Designing an antibody Fv against a KTSC domain-containing protein

The target is a small KTSC domain-containing protein. The binding site covers a face of its beta strands, together with loop residues near both ends of the chain. Structures and outcomes here are computed rather than measured, with each effect on binding judged from a predicted interface.

Target sequence: MNLKPVSSSRMNAVGWENNTMFIKFKDGSVYAYMNVSESHYIDFINSPSLGSALARFDKIHPYHRV

Starting Fv: VH: EVQLVESGGGLVQPGGSLRLSCAASGFTLSSYIMHWVRQAPGKGLEWVASIFPSFDLISYADSVKGRFTISADTSKNTAYLQMNSLRAEDTAVYYCARVKFFIDSGGKGTSAFAYWGQGTLVTVSS VL: DIQMTQSPSSLSASVGDRVTITCRASQSIDNGLAWYQQKPGKAPKLLIYSASNLQSGVPSRFSGSRSGTDFTLTISSLQPEDFATYYCQQSDGYKNTYTFGQGTKVEIK

A model of the two together, with the target as the first chain:
């Protein structure tokens, strides 16, 4: 999948494929967020605050460390 | 249709090397977590290594660290297991497997090995 | 590392019997537990994911349950095709490992 580097205090990069958003954190961990439509992914990566967007995603989307 | 096909098994002497291949079709291998799992004759399943190619996430079982190297070639949609310094206890059928993500009853993500190849036999013997 | 202790290592049963296989994790793994069936000469087949969820195409006589770190696979009425070896697995990669139980061979009595 294509990874997008991001500017964030905690996150290095994000990717999306097959309704799943992936986040690589600066500590090297990767998380999968499920049931994420492409439009929700686009809204996430265009958010002015990725930390705030992630806090919302944590409440809506199932996720786990991969 | 998801398919995994292992190849490269054979007879090798202790201290020798083999390279196993896992050819994937029906999905983009770089976007999924791939595993090697082995089973010695008459024994149970043992996880060997994993790779998530898009994130360059690689893990090994302690029994193979420093001897085995997992890799992937995205242009060939194929994962590899390079096995060096082979020992008699490495004799096994080697399977490749792909993870599928699931949602548990509490709404949390989990995973399991939903897709398996047919396996390839490695025999390490004098 | 997480250890998965599976019991019994083998059992003998008759068609129609209720069969129970247990698996204990050495520490919490939440619902990150899978059950697999393997027949001789074949690859393992996923039966149960997320501790209790039935994989597509698996008969409803199979069920999984969890109590803390204790997990159970139950076959409510054993069929001839169910004679196989069963494995539990810590499947979520806790501490970057994916540990299997030792296996339980279910044989004809």
């Amino acid at each position: 999948m294509n990874l997008k580097p991001v500017s964030s205090s905690r996150m290095n990069a994000v990717g999306w494929e097959n309704n799943t958003m992936f986040i690589k954190f600066k500590d090297g961990s990767v998380y999968a967020y499920m049931n994420v439509s492409e439009s929700h992914y686009i809204d996430f990566i265009n958010s002015p605050s990725l930390g705030s967007a992630l806090a919302r995603f944590d409440k809506i989307h199932p996720y786990h460390r991969v | 249709e998801v398919q995994l096909v292992e190849s490269g098994g054979g007879l090798v002497q202790p201290g020798g090397s083999l390279r196993l291949s896992c050819a994937a079709s029906g999905f983009t291998l770089s976007s999924y977590i791939m595993h090697w799992v082995r089973q010695a004759p008459g024994k149970g399943l043992e996880w060997v290594a994993s790779i998530f190619p898009s994130f360059d996430l690689i893990s090994y079982a302690d029994s193979v660290k420093g001897r085995f190297t997992i890799s992937a070639d995205t242009s060939k949609n194929t994962a590899y297991l390079q096995m060096n310094s082979l020992r008699a206890e490495d004799t096994a059928v080697y399977y490749c497997a792909r993870v599928k993500f699931f949602i548990d009853s509490g709404g949390k993500g989990t995973s399991a090995f939903a897709y398996w190849g047919q396996g390839t036999l490695v025999t390490v013997s004098s | 590392d997480i250890q998965m202790t599976q019991s019994p290592s083998s059992l003998s049963a008759s068609v129609g019997d209720r069969v129970t296989i247990t698996c204990r994790a050495s520490q919490s793994i939440d619902n990150g537990l899978a059950w697999y069936q393997q027949k001789p000469g074949k690859a393992p087949k996923l039966l149960i994911y997320s501790a209790s969820n039935l994989q597509s195409g698996v008969p409803s006589r199979f069920s999984g349950s969890r109590s803390g770190t204790d997990f159970t696979l139950t076959i409510s009425s054993l069929q001839p095709e169910d004679f196989a070896t069963y494995y539990c697995q810590q499947s979520d990669g806790y501490k970057n490992t994916y540990t299997f139980g030792q296996g339980t061979k279910v044989e004809i009595k």

Numbering is sequential along each chain, not by an antibody scheme. Each step mutates the baseline, meaning the best design so far, and is compared with it.

The first step is heavy-chain K108->W, at a CDR-H3 lysine that only grazes target Y63. When introduced into this binder, the mutation is predicted to impair binding severely. The variant cannot be docked with confidence, so there are no new contacts to read. A rigid indole may fit poorly where a flexible, charged side chain can turn toward water.

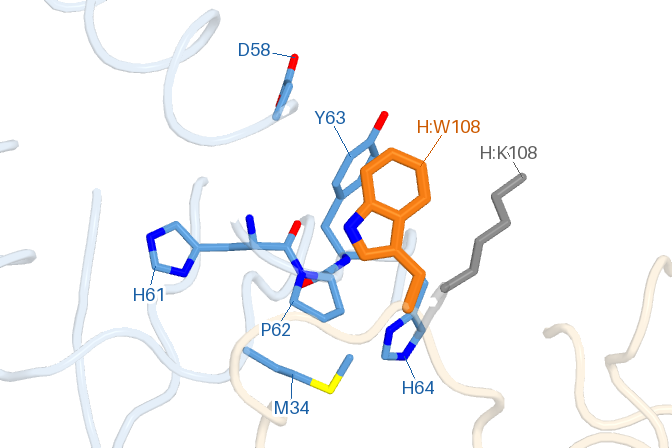
Heavy-chain K108->W overlaid on the earlier pose near target M34, P62, Y63 and H64, with the old side chain gray, the new one orange and the target blue. Only one of the repeated predictions is pictured each time, with dashes for its possible hydrogen bonds; the text follows the consensus of the predictions, so the two can differ.

Next is heavy-chain S54->R + F102->T. In CDR-H2, S54 rests against target M1 and hydrogen bonds to its backbone, while F102 in CDR-H3 just brushes target M34. If both mutations are made, the binder is expected to bind much worse. No reliable complex emerges. Arginine could crowd the target's N-terminus, or the loop could need its phenylalanine, and the pair does not separate these possibilities.

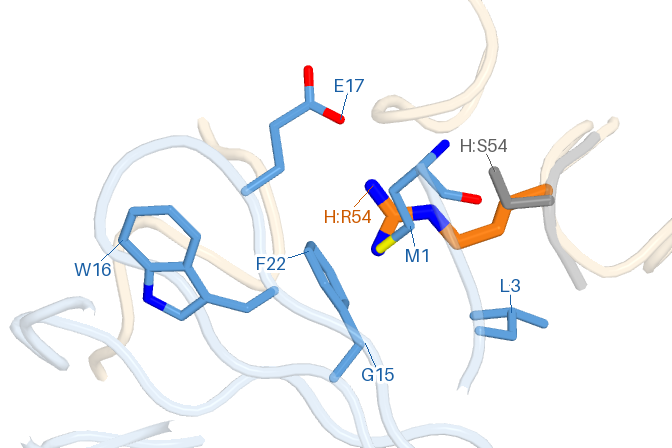
Heavy-chain S54->R overlaid on the earlier pose, with target M1, L3, E17 and F22.

Heavy-chain F52->L alters a CDR-H2 ring that lies against target M1, F22 and V66. Next to the baseline, this variant is predicted to bind far worse. Its placement on the target is uncertain. Leucine is still hydrophobic, but probably lacks the broad, flat surface needed to span those side chains.

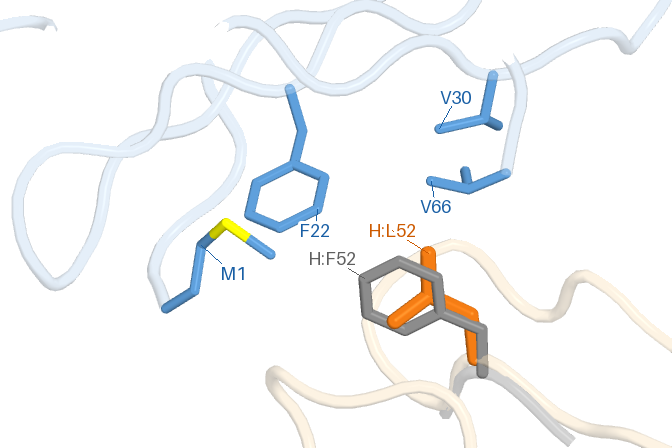
Heavy-chain F52->L with target M1, F22, V30 and V66.

In heavy-chain Y32->D + F55->I, the CDR-H1 tyrosine has only marginal contact with target E17 and N18, whereas F55 in CDR-H2 covers target M1, L3, F22, K24 and V30. The variant binds much worse in the prediction, with no trustworthy binding geometry. Isoleucine may leave that wide patch underfilled, and aspartate may repel target E17. Either or both could be responsible.

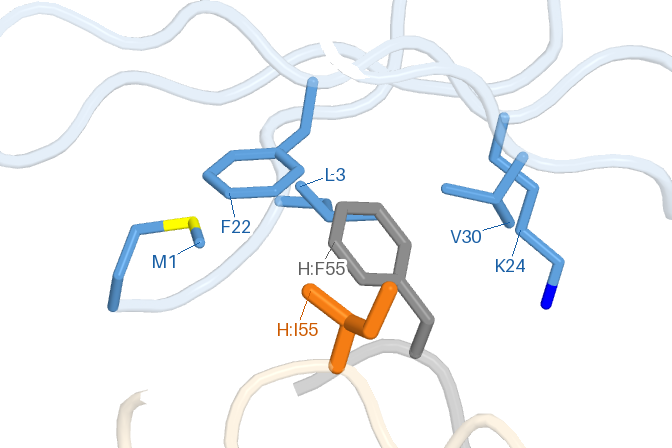
Heavy-chain F55->I with target M1, L3, F22, K24 and V30.

Heavy-chain Y32->S + F52->I replaces the same peripheral tyrosine and the ring that meets target M1, F22 and V66. After these mutations, the binder is expected to hold on far more loosely than the baseline. Again the complex is poorly defined. Given the leucine result, losing the ring at heavy-chain 52 is a plausible cause, though the serine's share is unknown.

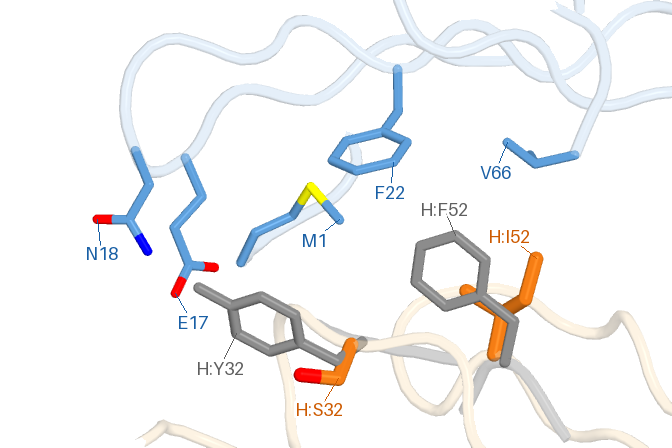
Heavy-chain Y32->S + F52->I with target M1, E17, N18, F22 and V66.

The next step, heavy-chain Y32->T + S54->M, removes the light touch on target E17 and N18 and the serine that bonds to the target M1 backbone. Relative to the baseline, predicted binding is about the same. T32 makes no lasting contact, and M54 settles against target G15 and F22. Heavy-chain F52 reaches target V30 and heavy-chain T110 gains a backbone hydrogen bond with target H64, but heavy-chain S31 and F52 both let go of target M1. Gains and losses seem to cancel, and the baseline stays.

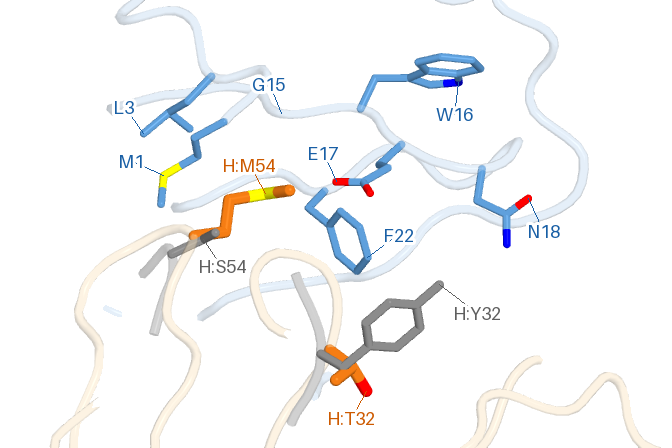
Heavy-chain Y32->T + S54->M with target M1, G15, E17, N18 and F22.

Heavy-chain G109->F adds a side chain to a CDR-H3 glycine that forms a backbone-to-backbone hydrogen bond with target Y63. The mutation is predicted to impair binding. The hydrogen bond disappears and the new ring lies on target A32, M34 and H64, while heavy-chain F101 loses A32 and H64. The rings apparently compete for the same surface, so the added one displaces existing packing.

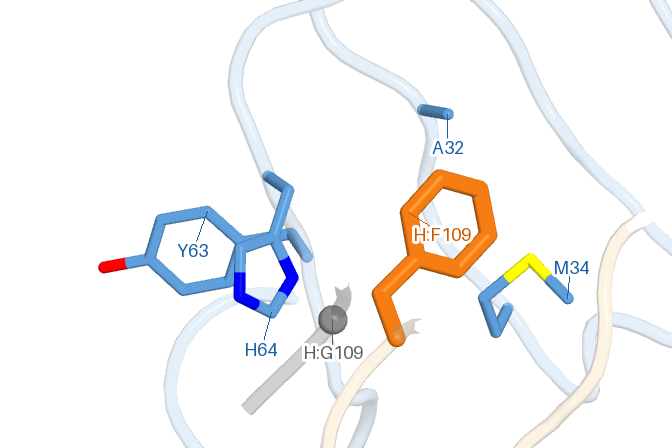
Heavy-chain G109->F with target A32, M34, Y63 and H64.

Heavy-chain F102->H changes only the phenylalanine that skims target M34. If it is made, the binder is expected to bind much worse. No dependable docking results, and so slight a contact does not explain the loss. F102 may support the shape of CDR-H3, which would also fit the earlier variant with threonine here.

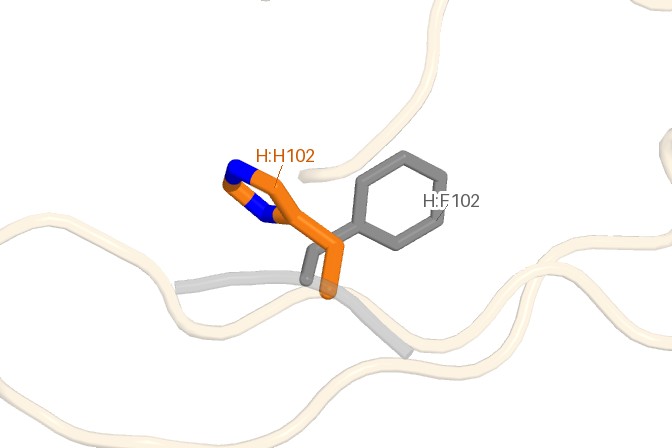
Heavy-chain F102->H, with no target residue close enough to be drawn.

Heavy-chain F52->Y adds a hydroxyl to the ring lying on target M1, F22 and V66. Next to the baseline, the variant is predicted to bind far worse, and its position on the target is unresolved. The hydroxyl may lack room or a polar partner. Together with leucine and isoleucine, this suggests a need for both the shape and the nonpolar character of phenylalanine.

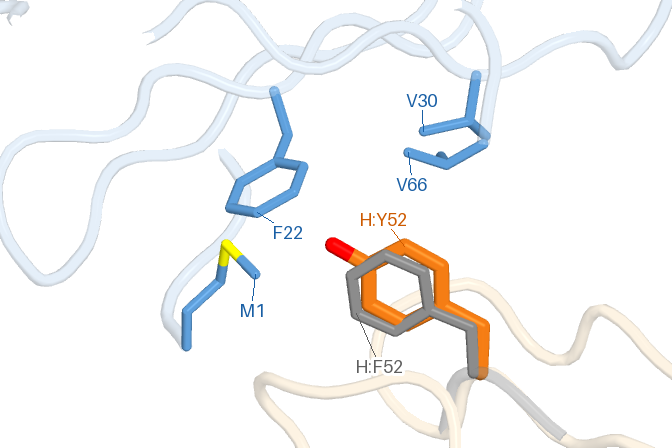
Heavy-chain F52->Y overlaid on the earlier pose, with target M1, F22, V30 and V66.

Light-chain G32->Y + G93->T replaces glycines in CDR-L1 and CDR-L3, neither in steady contact with the target. The variant binds better in the prediction and becomes the baseline. T93 hydrogen bonds to the backbone of target R65 and sits against V66, while Y32 still has no stable contact. Light-chain Y94 now leans on target R65, and heavy-chain S111 hydrogen bonds to target H64. Heavy-chain S31 loses its packing on target E17, F101 leaves target A32, and G109 loses its bond to target Y63. A new hold on the C-terminus probably outweighs these losses, although neither mutation is tested alone.

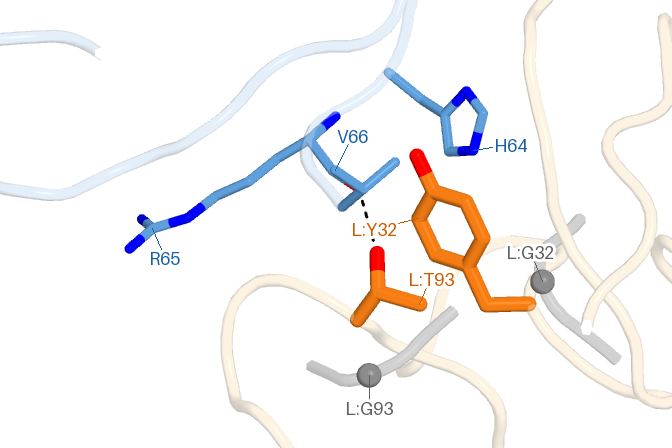
Light-chain G32->Y + G93->T with target H64, R65 and V66.

Heavy-chain L57->W enlarges a CDR-H2 residue that rests on target V30. After this mutation, the binder is expected to hold on much more loosely. The tryptophan gives up V30 and scarcely reaches target G28. Heavy-chain F52 picks up target V30 and F101 regains target A32, but heavy-chain S111 trades its hydrogen bond to target H64 for simple packing, and light-chain Y94 leaves target R65. The indole seems too bulky, shifting the interface around it.

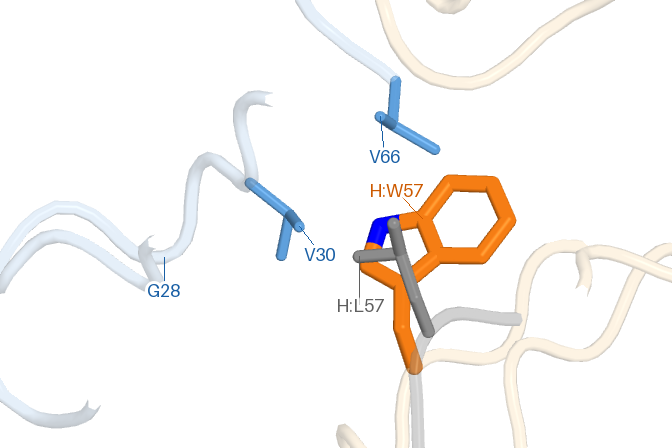
Heavy-chain L57->W with target G28, V30 and V66.

Light-chain Y94->T shrinks the CDR-L3 residue lying against target R65. Relative to the baseline, it is predicted to bind about equally well. Threonine keeps the contact, so an aromatic ring appears unnecessary here. The baseline retains tyrosine.

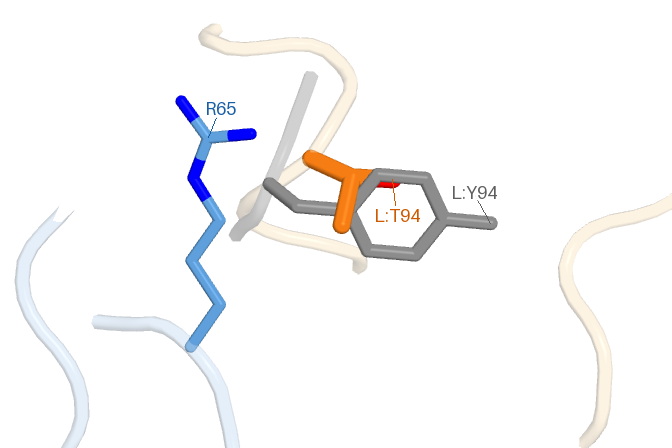
Light-chain Y94->T with target R65.

Heavy-chain L57->Y returns to the leucine on target V30. When introduced, it is predicted to weaken binding sharply, and no credible arrangement of the complex is found. As with tryptophan, a large ring probably cannot sit where the compact leucine does.

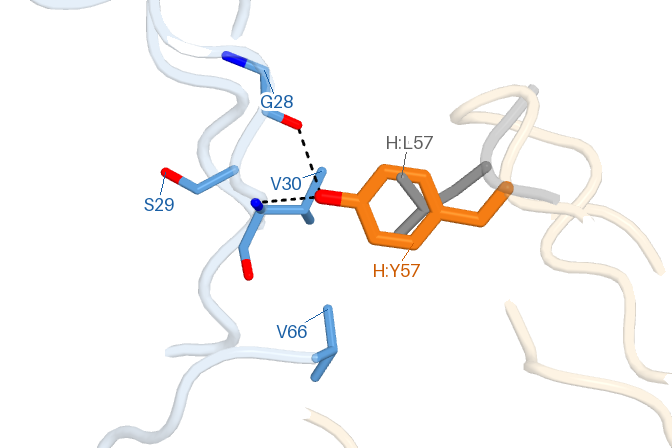
Heavy-chain L57->Y with target G28, S29, V30 and V66.

Light-chain N96->R changes a CDR-L3 asparagine with no persistent target contact. If it is made, the binder is expected to bind better, and the mutation is carried forward. The arginine only grazes target V66, which hardly explains the gain. Since V66 ends the chain shown, attraction to its terminal carboxylate is possible, but no salt bridge is seen.

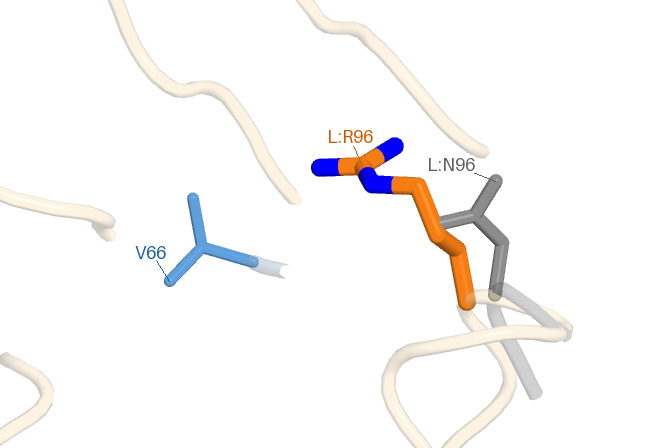
Light-chain N96->R with target V66.

Heavy-chain S31->R + F101->Y alters CDR-H1 and CDR-H3. S31 touches target M1 and hydrogen bonds to its backbone and to target E17, while F101 lies across target F22, M34, H64 and V66. Next to the baseline, the variant is predicted to bind far worse. R31 forms a salt bridge with E17 but abandons M1, and heavy-chain S30 and S54 also lose their hydrogen bonds to the M1 backbone. Y101 keeps the ring's contacts apart from M34. The salt bridge evidently does not offset the losses, though the blame cannot be divided between the mutations.

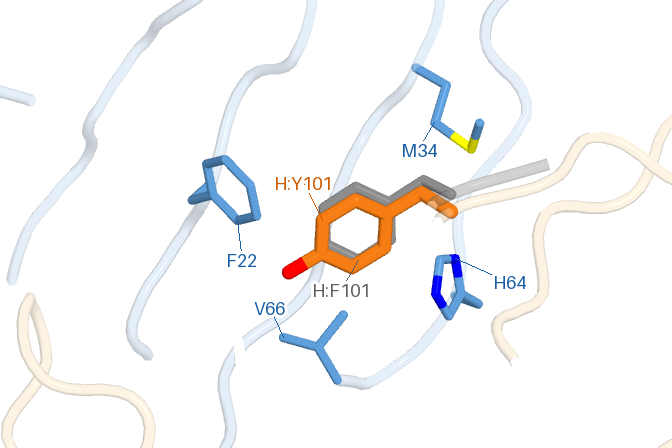
Heavy-chain F101->Y with target F22, M34, H64 and V66.

Heavy-chain Y32->N replaces the CDR-H1 tyrosine, which by now only brushes target N18. The variant binds better in the prediction and becomes the baseline. N32 has no steady target contact, but heavy-chain F101 extends onto target T20 and A32, while heavy-chain S30 loses its bond to the target M1 backbone. The benefit is probably indirect, with asparagine letting F101 settle more fully. Smaller size alone may not suffice, since aspartate, serine and threonine bring no predicted gain, albeit each alongside another mutation.

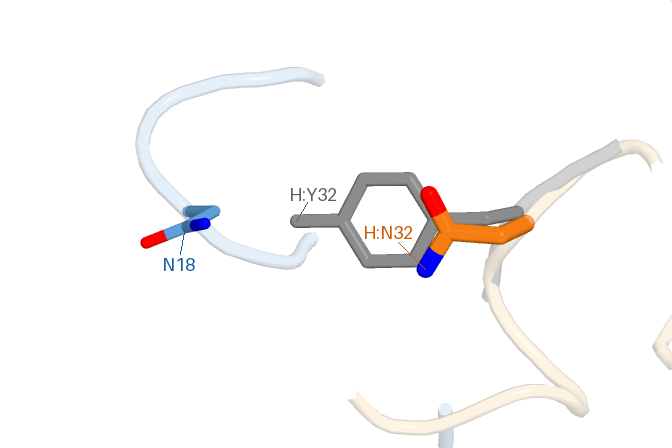
Heavy-chain Y32->N with target N18.

The best design overall carries heavy-chain Y32->N and light-chain G32->Y + G93->T + N96->R. It is predicted to bind far better than the starting Fv, with a confidently modelled interface.

Final Fv: VH: EVQLVESGGGLVQPGGSLRLSCAASGFTLSSNIMHWVRQAPGKGLEWVASIFPSFDLISYADSVKGRFTISADTSKNTAYLQMNSLRAEDTAVYYCARVKFFIDSGGKGTSAFAYWGQGTLVTVSS VL: DIQMTQSPSSLSASVGDRVTITCRASQSIDNYLAWYQQKPGKAPKLLIYSASNLQSGVPSRFSGSRSGTDFTLTISSLQPEDFATYYCQQSDTYKRTYTFGQGTKVEIK

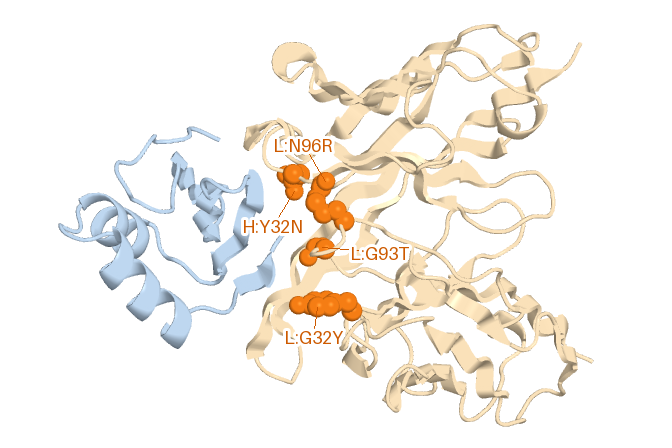
The final complex, with the target pale blue, the binder pale orange and side chains that differ from the start as orange spheres.

Against this target, the predictions favor a hydrophobic core of heavy-chain F52, F55 and F101 around target F22, reaching out to M1, V30, M34 and V66. The case for phenylalanine is clearest at 52, since 55 and 101 are only mutated in pairs. Heavy-chain I33 on target V66, L57 on V30, and I103 on M34 and P62 supply aliphatic packing around it.

At the rim, they favor small residues that hydrogen bond: heavy-chain S31 to target M1 and E17, heavy-chain G109 to Y63 (a bond present again in the final design), heavy-chain S111 to H64, and light-chain T93, introduced with Y32, to the R65 backbone. Heavy-chain N32 and light-chain R96 are preferred despite little direct contact, and light-chain 94 accepts tyrosine or threonine. They disfavor large rings at heavy-chain 57, 108 and 109, replacing heavy-chain F52 or F102, and trading the hydrogen bonds to target M1 for a salt bridge.